# Editing a minibinder against a MarR-type protein

The target was an Agathobacter protein containing a MarR-type helix-turn-helix domain. The binding site spread across several of its helices and neighbouring loops, mixing hydrophobic side chains with charged ones.

Target sequence: MKEFTPDKYLGHKINRISRSIDRYFDRKRCSKTECIPRSQGMMIGYIMDNQDQNIFQKDIEAKFHLSGATVTNMLKSLEKNGYIVRTPMENDARLKRIELTQKALDHENRVRENIMVIEEAMYEGFSKEEFNMMLGFLDRVIDNMEKLNK

Starting minibinder, 69 residues long: MTRKERLKTIMDLQYDAFAVFNKAKANKNSEDFLFLFGFGAFDGDDDDDDFSFRSMFLSLLIILKRRRQ

Every structure and every change in binding described here was computed, and none was measured in the lab.

In the starting model, the binder's first helix lay along the target from Met116 past Met42 to Phe64. An acidic binder loop approached target Pro37, and the third helix reached target Ile21. Each mutant was made from the best design so far, called the current lead, and compared with it. All edits were to the binder.

## The first helix and the acidic loop

With Gln14 to Arg and Asp48 to Pro, the first mutant was predicted to associate about as readily as the starting design, which stayed the current lead. Arg14 kept glutamine's contact with target Met42 and also reached target Ile115. Position 48 had no steady partner either way, while binder Asp50 gained a salt bridge to target Arg38.

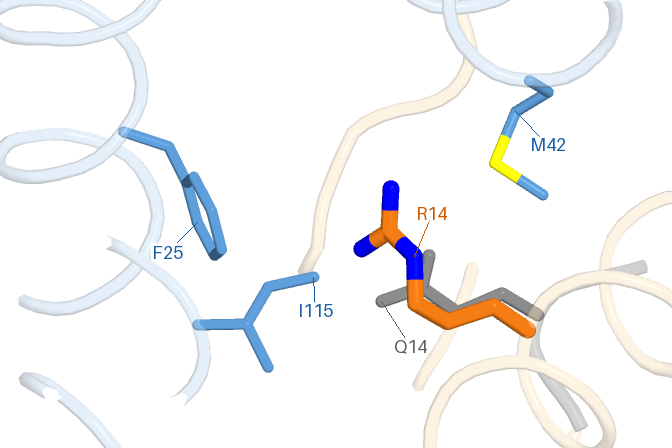
Gln14 to Arg, with the old side chain gray, the new one orange, and target Phe25, Met42 and Ile115 blue. Only one of the repeated predictions is pictured each time, with dashes for its possible hydrogen bonds; only those that persist from model to model count as bonds in the text.

With Gln14 to Arg, Asp48 to Pro and Phe51 to Ile, the modelled complex seemed more tightly bound, and this became the current lead. Only Ile51 separated it from the previous mutant. Phe51 had rested against target Met42, whereas Ile51 made a backbone hydrogen bond to target Arg38. Binder Asp49 and Asp50 gained hydrogen bonds to target Ser39, suggesting that removing the ring let the loop settle differently.

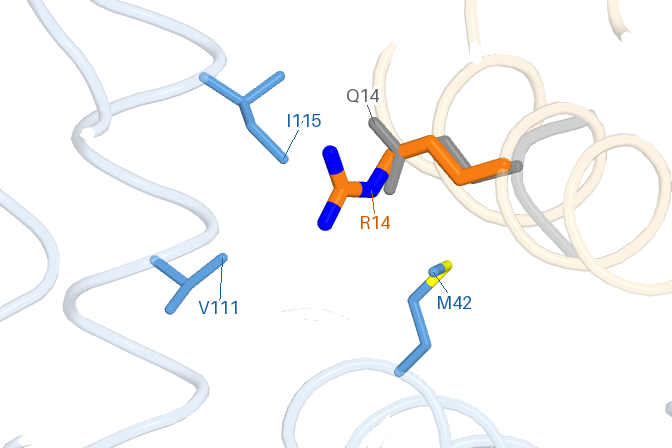
Gln14 to Arg beside target Met42, Val111 and Ile115.

## Along the binder's helices

Set against the current lead, the Met56 to Leu and Phe57 to Gln mutant was a stronger predicted binder, and both edits were kept. Met56 had touched target Arg38 and Met42; the shorter, branched leucine touched only Met42. Position 57 had no steady contact before or after. Leucine may have fitted that hydrophobic spot more neatly, but neither edit was tested alone.

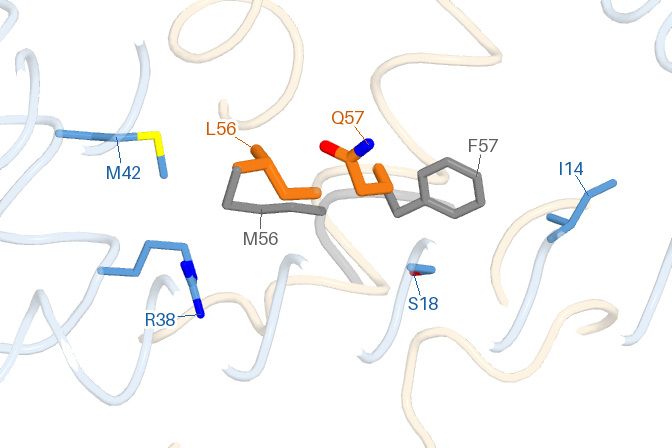
Met56 to Leu and Phe57 to Gln, with target Ile14, Ser18, Arg38 and Met42.

The Leu7 to Met and Phe39 to Leu mutant was little different from the current lead in computed binding, and was set aside. Methionine preserved leucine's contacts with target Arg112 and Met116 and added Ile115, so a similar hydrophobic side chain seemed acceptable. Position 39 lost only a glancing contact with target Asn149.

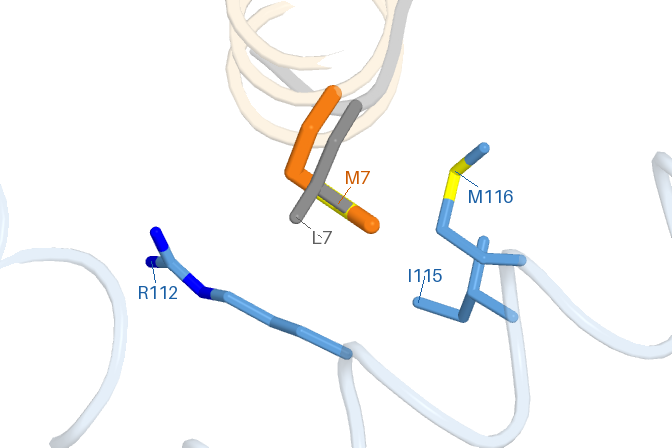
Leu7 to Met among target Arg112, Ile115 and Met116.

The model indicated that Leu7 to Ala, Asp16 to Ile and Phe39 to Glu greatly weakened the interface. The discarded mutant could not be placed reliably on the target. Alanine was probably too short to reach target Arg112 and Met116 as leucine had, and isoleucine could not replace Asp16's salt bridge to target Lys63.

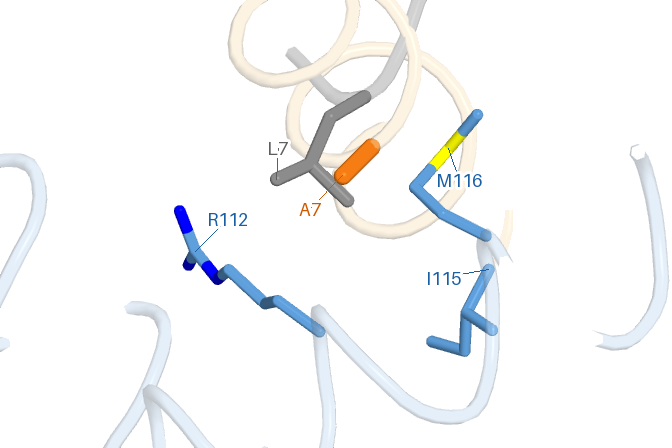
Leu7 to Ala, with target Arg112, Ile115 and Met116.

## Around target Met42 and Phe64

A mutant carrying Phe18 to Glu, Asp49 to Glu and Ile51 to Val was expected to associate far less readily than the current lead. Phe18 had nestled among target Ser39, Met42, Phe64 and Leu66. Both new glutamates formed salt bridges with target Arg38, but the Leu66 contact disappeared, as did backbone hydrogen bonds involving binder positions 50 and 51. The salt bridges apparently could not offset a disturbed loop and a charge in a largely hydrophobic pocket.

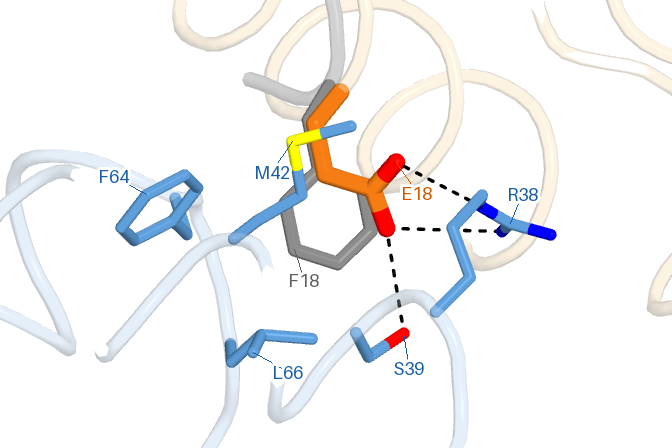
Phe18 to Glu among target Arg38, Ser39, Met42, Phe64 and Leu66.

With Arg6 to Leu, Tyr15 to Arg and Lys23 to Glu, the predicted complex seemed far more loosely bound, with no dependable arrangement. Tyr15 had lain against target Gly45, Tyr46 and Phe64 while hydrogen bonding to target Asp49 and Arg112, a double role that arginine probably could not fill. Leu6 also ruled out the salt bridge to target Glu119. The current lead stayed.

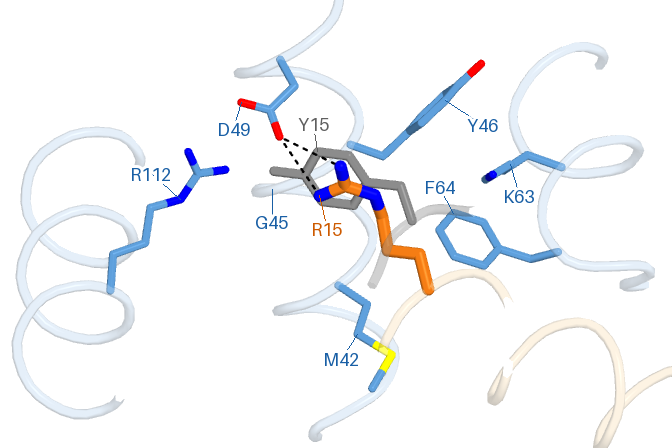
Tyr15 to Arg, with target Gly45, Tyr46, Asp49, Phe64 and Arg112.

## The periphery, the loop and the third helix

The Thr9 to Glu, Asp45 to Val and Ser55 to Gly mutant was a stronger modelled binder than the current lead, and replaced it. None of these positions touched the target steadily, before or after. Binder Asp49 even lost its backbone hydrogen bond to target Ser39, so the contacts did not explain the gain.

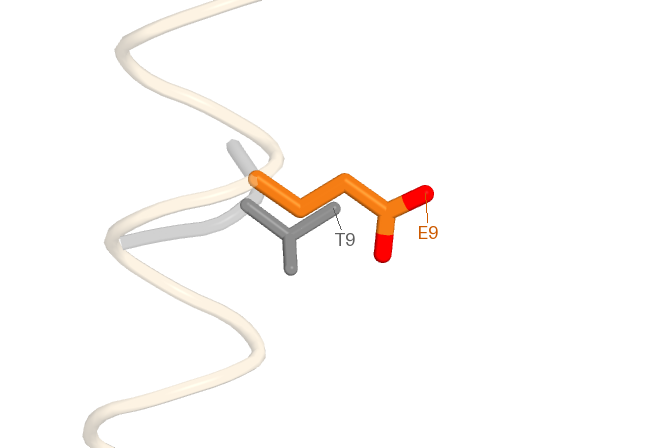
Thr9 to Glu, with no target residue close enough to draw.

Combining Asp50 to Tyr, Phe53 to Lys and Arg68 to Lys gave a far weaker predicted binder. Asp50 had hydrogen bonded to target Arg38 and Ser39, and Arg68 had formed salt bridges with target Asp143 and Glu146; neither replacement found a steady partner. Phe53 had covered target Ile21, Asp22 and Phe25, while lysine merely grazed the surface. Any of these losses could have mattered.

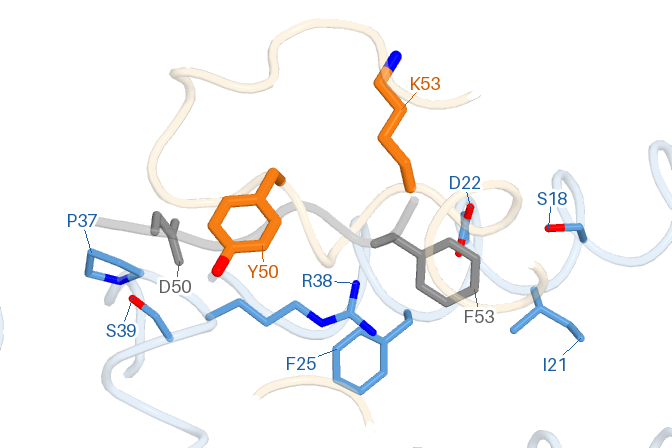
Phe53 to Lys and Asp50 to Tyr, with target Ile21, Asp22, Phe25, Arg38 and Ser39.

According to the model, Phe18 to Lys, Ser52 to Pro and Phe53 to Ile sharply weakened the interface, leaving the binder's position uncertain. The edits removed the rings facing target Phe64 and Phe25. Burying lysine's charge would probably have been costly, and proline may have constrained the turn into the third helix.

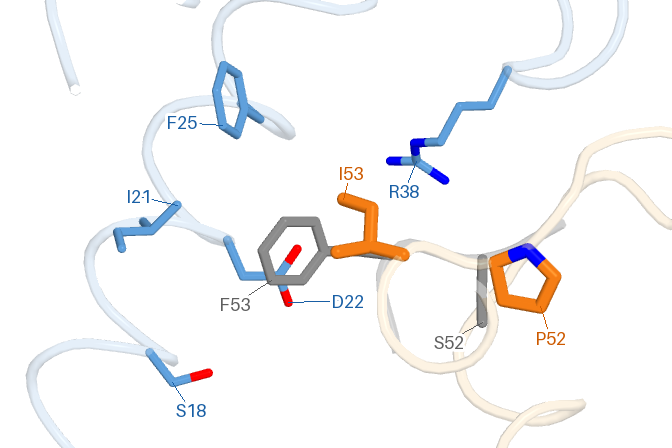
Phe53 to Ile and Ser52 to Pro, laid onto the earlier design's pose near target Ile21, Asp22, Phe25 and Arg38.

The Phe39 to Leu and Leu60 to Met mutant was predicted to associate more readily, and became the current lead. Neither position had a steady target partner in either design, leaving the gain unexplained. Leu39 had appeared earlier without benefit, but alongside different edits, so Met60 could not be given sole credit.

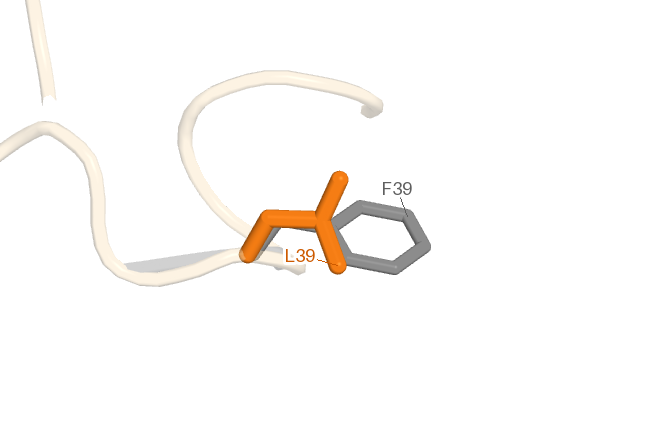
Phe39 to Leu, with no target residue near enough to show.

With Ser52 to Glu and Phe53 to Leu, the computed complex seemed much more loosely bound than with the current lead. Position 52 still only brushed the target. Leu53, however, left target Ile21, Asp22 and Phe25 for Arg38, and binder Asp50 lost its hydrogen bond to the backbone of that arginine. Hydrophobicity alone seemed insufficient here, perhaps because a broad, flat ring also helped position the loop.

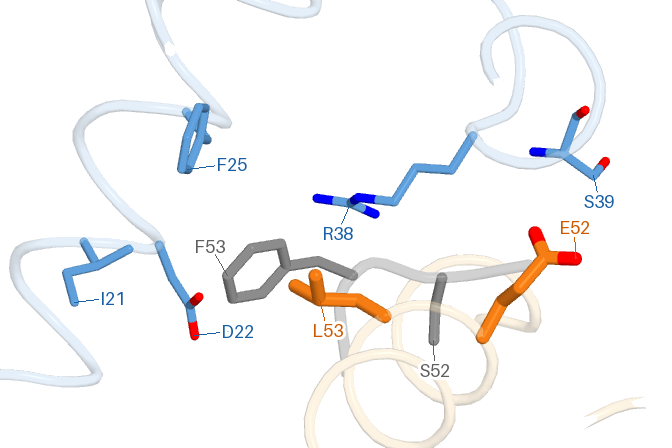
Phe53 to Leu and Ser52 to Glu, with target Ile21, Asp22, Phe25, Arg38 and Ser39.

## Facing target Tyr46 and Phe64

Set against the current lead, the Arg6 to Gln, Tyr15 to Val and Phe53 to Tyr mutant was a weaker predicted binder. Valine touched target Tyr46, Lys63 and Phe64 but made none of tyrosine's hydrogen bonds. Tyr53 lost contact with target Ile21, possibly to accommodate its hydroxyl, and Gln6 only skimmed target Tyr123, where arginine had rested.

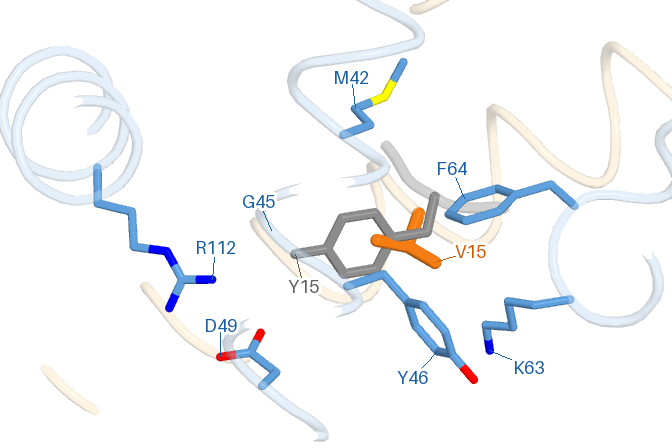
Tyr15 to Val, with target Tyr46, Asp49, Lys63, Phe64 and Arg112.

The Phe18 to Tyr and Asn22 to Leu mutant was a weaker binder than the current lead in the model. Tyr18 traded target Leu66 for Met43, while Leu22 gave up asparagine's hydrogen bond to the backbone of target Phe64. Binder positions 22 and 23 both lost contact with target His65, suggesting a looser hold on that target loop.

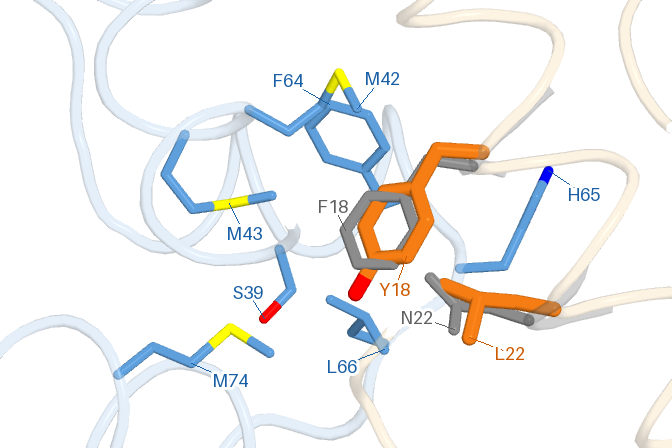
Phe18 to Tyr and Asn22 to Leu, with target Met42, Met43, Phe64, His65 and Leu66.

The model said that Arg14 to His, Tyr15 to Ser and Phe53 to Tyr weakened the interface. Serine retained a hydroxyl but apparently lacked the reach to use it as tyrosine had, and only grazed target Lys63 and Phe64. Position 14 switched from target Ile115 to Met42, and Tyr53 again missed target Ile21.

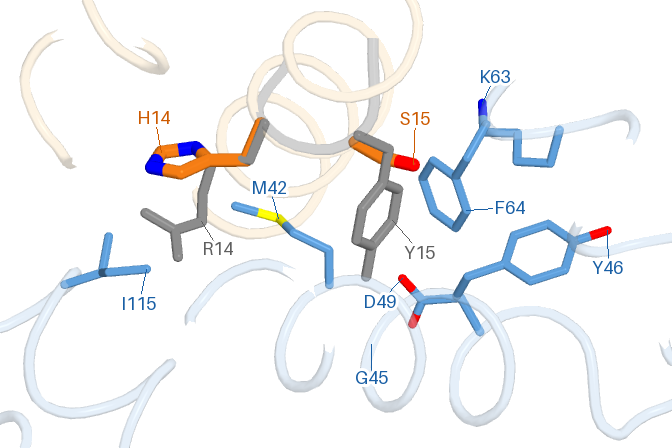
Tyr15 to Ser and Arg14 to His, with target Met42, Tyr46, Lys63, Phe64 and Ile115.

A mutant with Leu7 to Trp and Tyr15 to Lys was expected to associate far less readily than the current lead, and no trustworthy placement emerged. Tryptophan may have crowded target Arg112 and Met116. Lysine might in principle have paired with target Asp49, but it offered no ring to lay against target Tyr46 and Phe64.

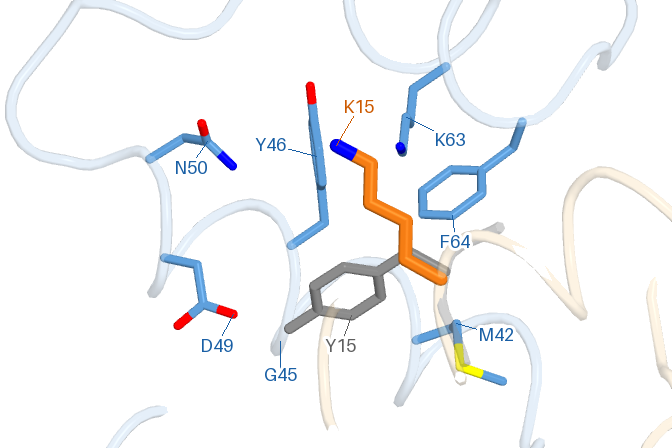
Tyr15 to Lys, laid onto the earlier design's pose near target Tyr46, Asp49 and Phe64.

## Around target Met116

With Arg3 to Asn, Arg6 to Leu and Ile51 to Gly, the modelled complex seemed far more loosely bound. Asn3 still touched target Met116 but lost arginine's salt bridges to target Glu113 and Glu120, and Leu6 no longer reached target Tyr123. Removing positive charge beside this acidic stretch probably hurt, and glycine may have made the binder's loop too flexible.

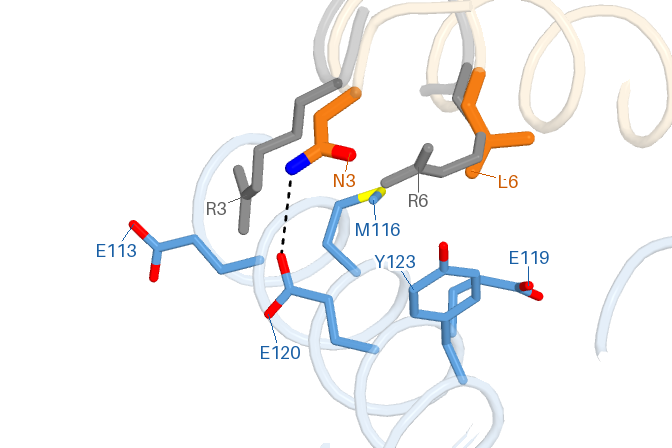
Arg3 to Asn and Arg6 to Leu, with target Glu113, Met116, Glu119, Glu120 and Tyr123.

The Leu7 to Asn, Asp49 to Leu and Asp50 to Pro mutant, set against the current lead, was a much weaker predicted binder. Asn7 stayed against target Arg112 and Met116 and added a hydrogen bond to the arginine's backbone. The edited loop positions, though, let go of target Pro37, Arg38, Ser39 and Thr70. That loss was a plausible cause, although burying a polar amide could have contributed.

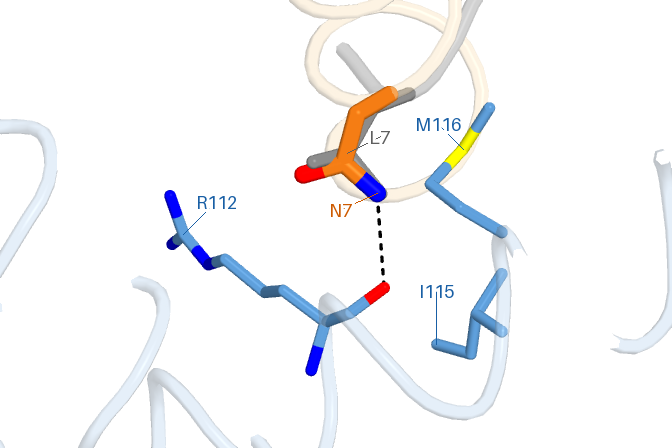
Leu7 to Asn among target Arg112, Ile115 and Met116.

## The whole interface

The best design was the one that added Phe39 to Leu and Leu60 to Met. It also carried Thr9 to Glu, Gln14 to Arg, Asp45 to Val, Asp48 to Pro, Phe51 to Ile, Ser55 to Gly, Met56 to Leu and Phe57 to Gln. Its predicted binding was far better than the starting design's.

Final sequence: MTRKERLKEIMDLRYDAFAVFNKAKANKNSEDFLFLFGLGAFDGVDDPDDISFRGLQLSMLIILKRRRQ

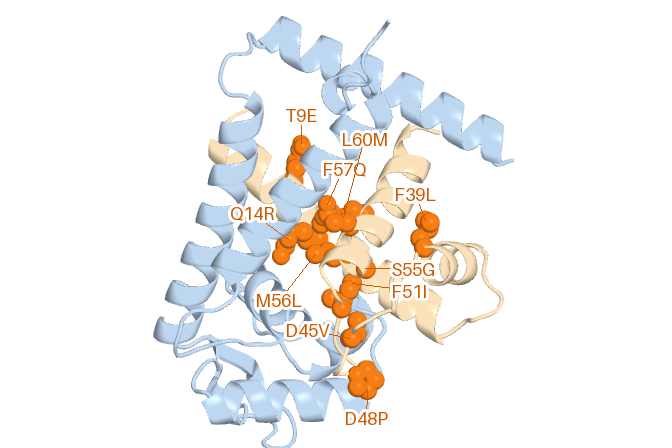
The final complex, with the target pale blue, the binder pale orange and side chains that differ from the start as orange spheres.

The predictions favored keeping three aromatic anchors on the binder. Tyr15 combined ring packing with hydrogen bonds to target Asp49 and Arg112, Phe18 sat among target Met42, Phe64 and Leu66, and Phe53 covered target Ile21 and Phe25. Every mutant that altered one fared worse, though always with other edits alongside.

Around those anchors, the models favored a medium-sized hydrophobic residue at binder position 7, Arg3 and Arg68 opposite target acids, and Asp16 opposite target Lys63. They also favored the short polar binder residues Asn22 and Asp50, which hydrogen bonded to the target's backbone, and isoleucine over phenylalanine at position 51.

The predicted gains came from mutants that left these anchors intact and edited the loop and periphery. The changes to avoid, on this evidence, were shrinking or charging the aromatic anchors, stripping arginines from the start of the first helix, and giving up the loop's hydrogen bonds to target Arg38 and Ser39.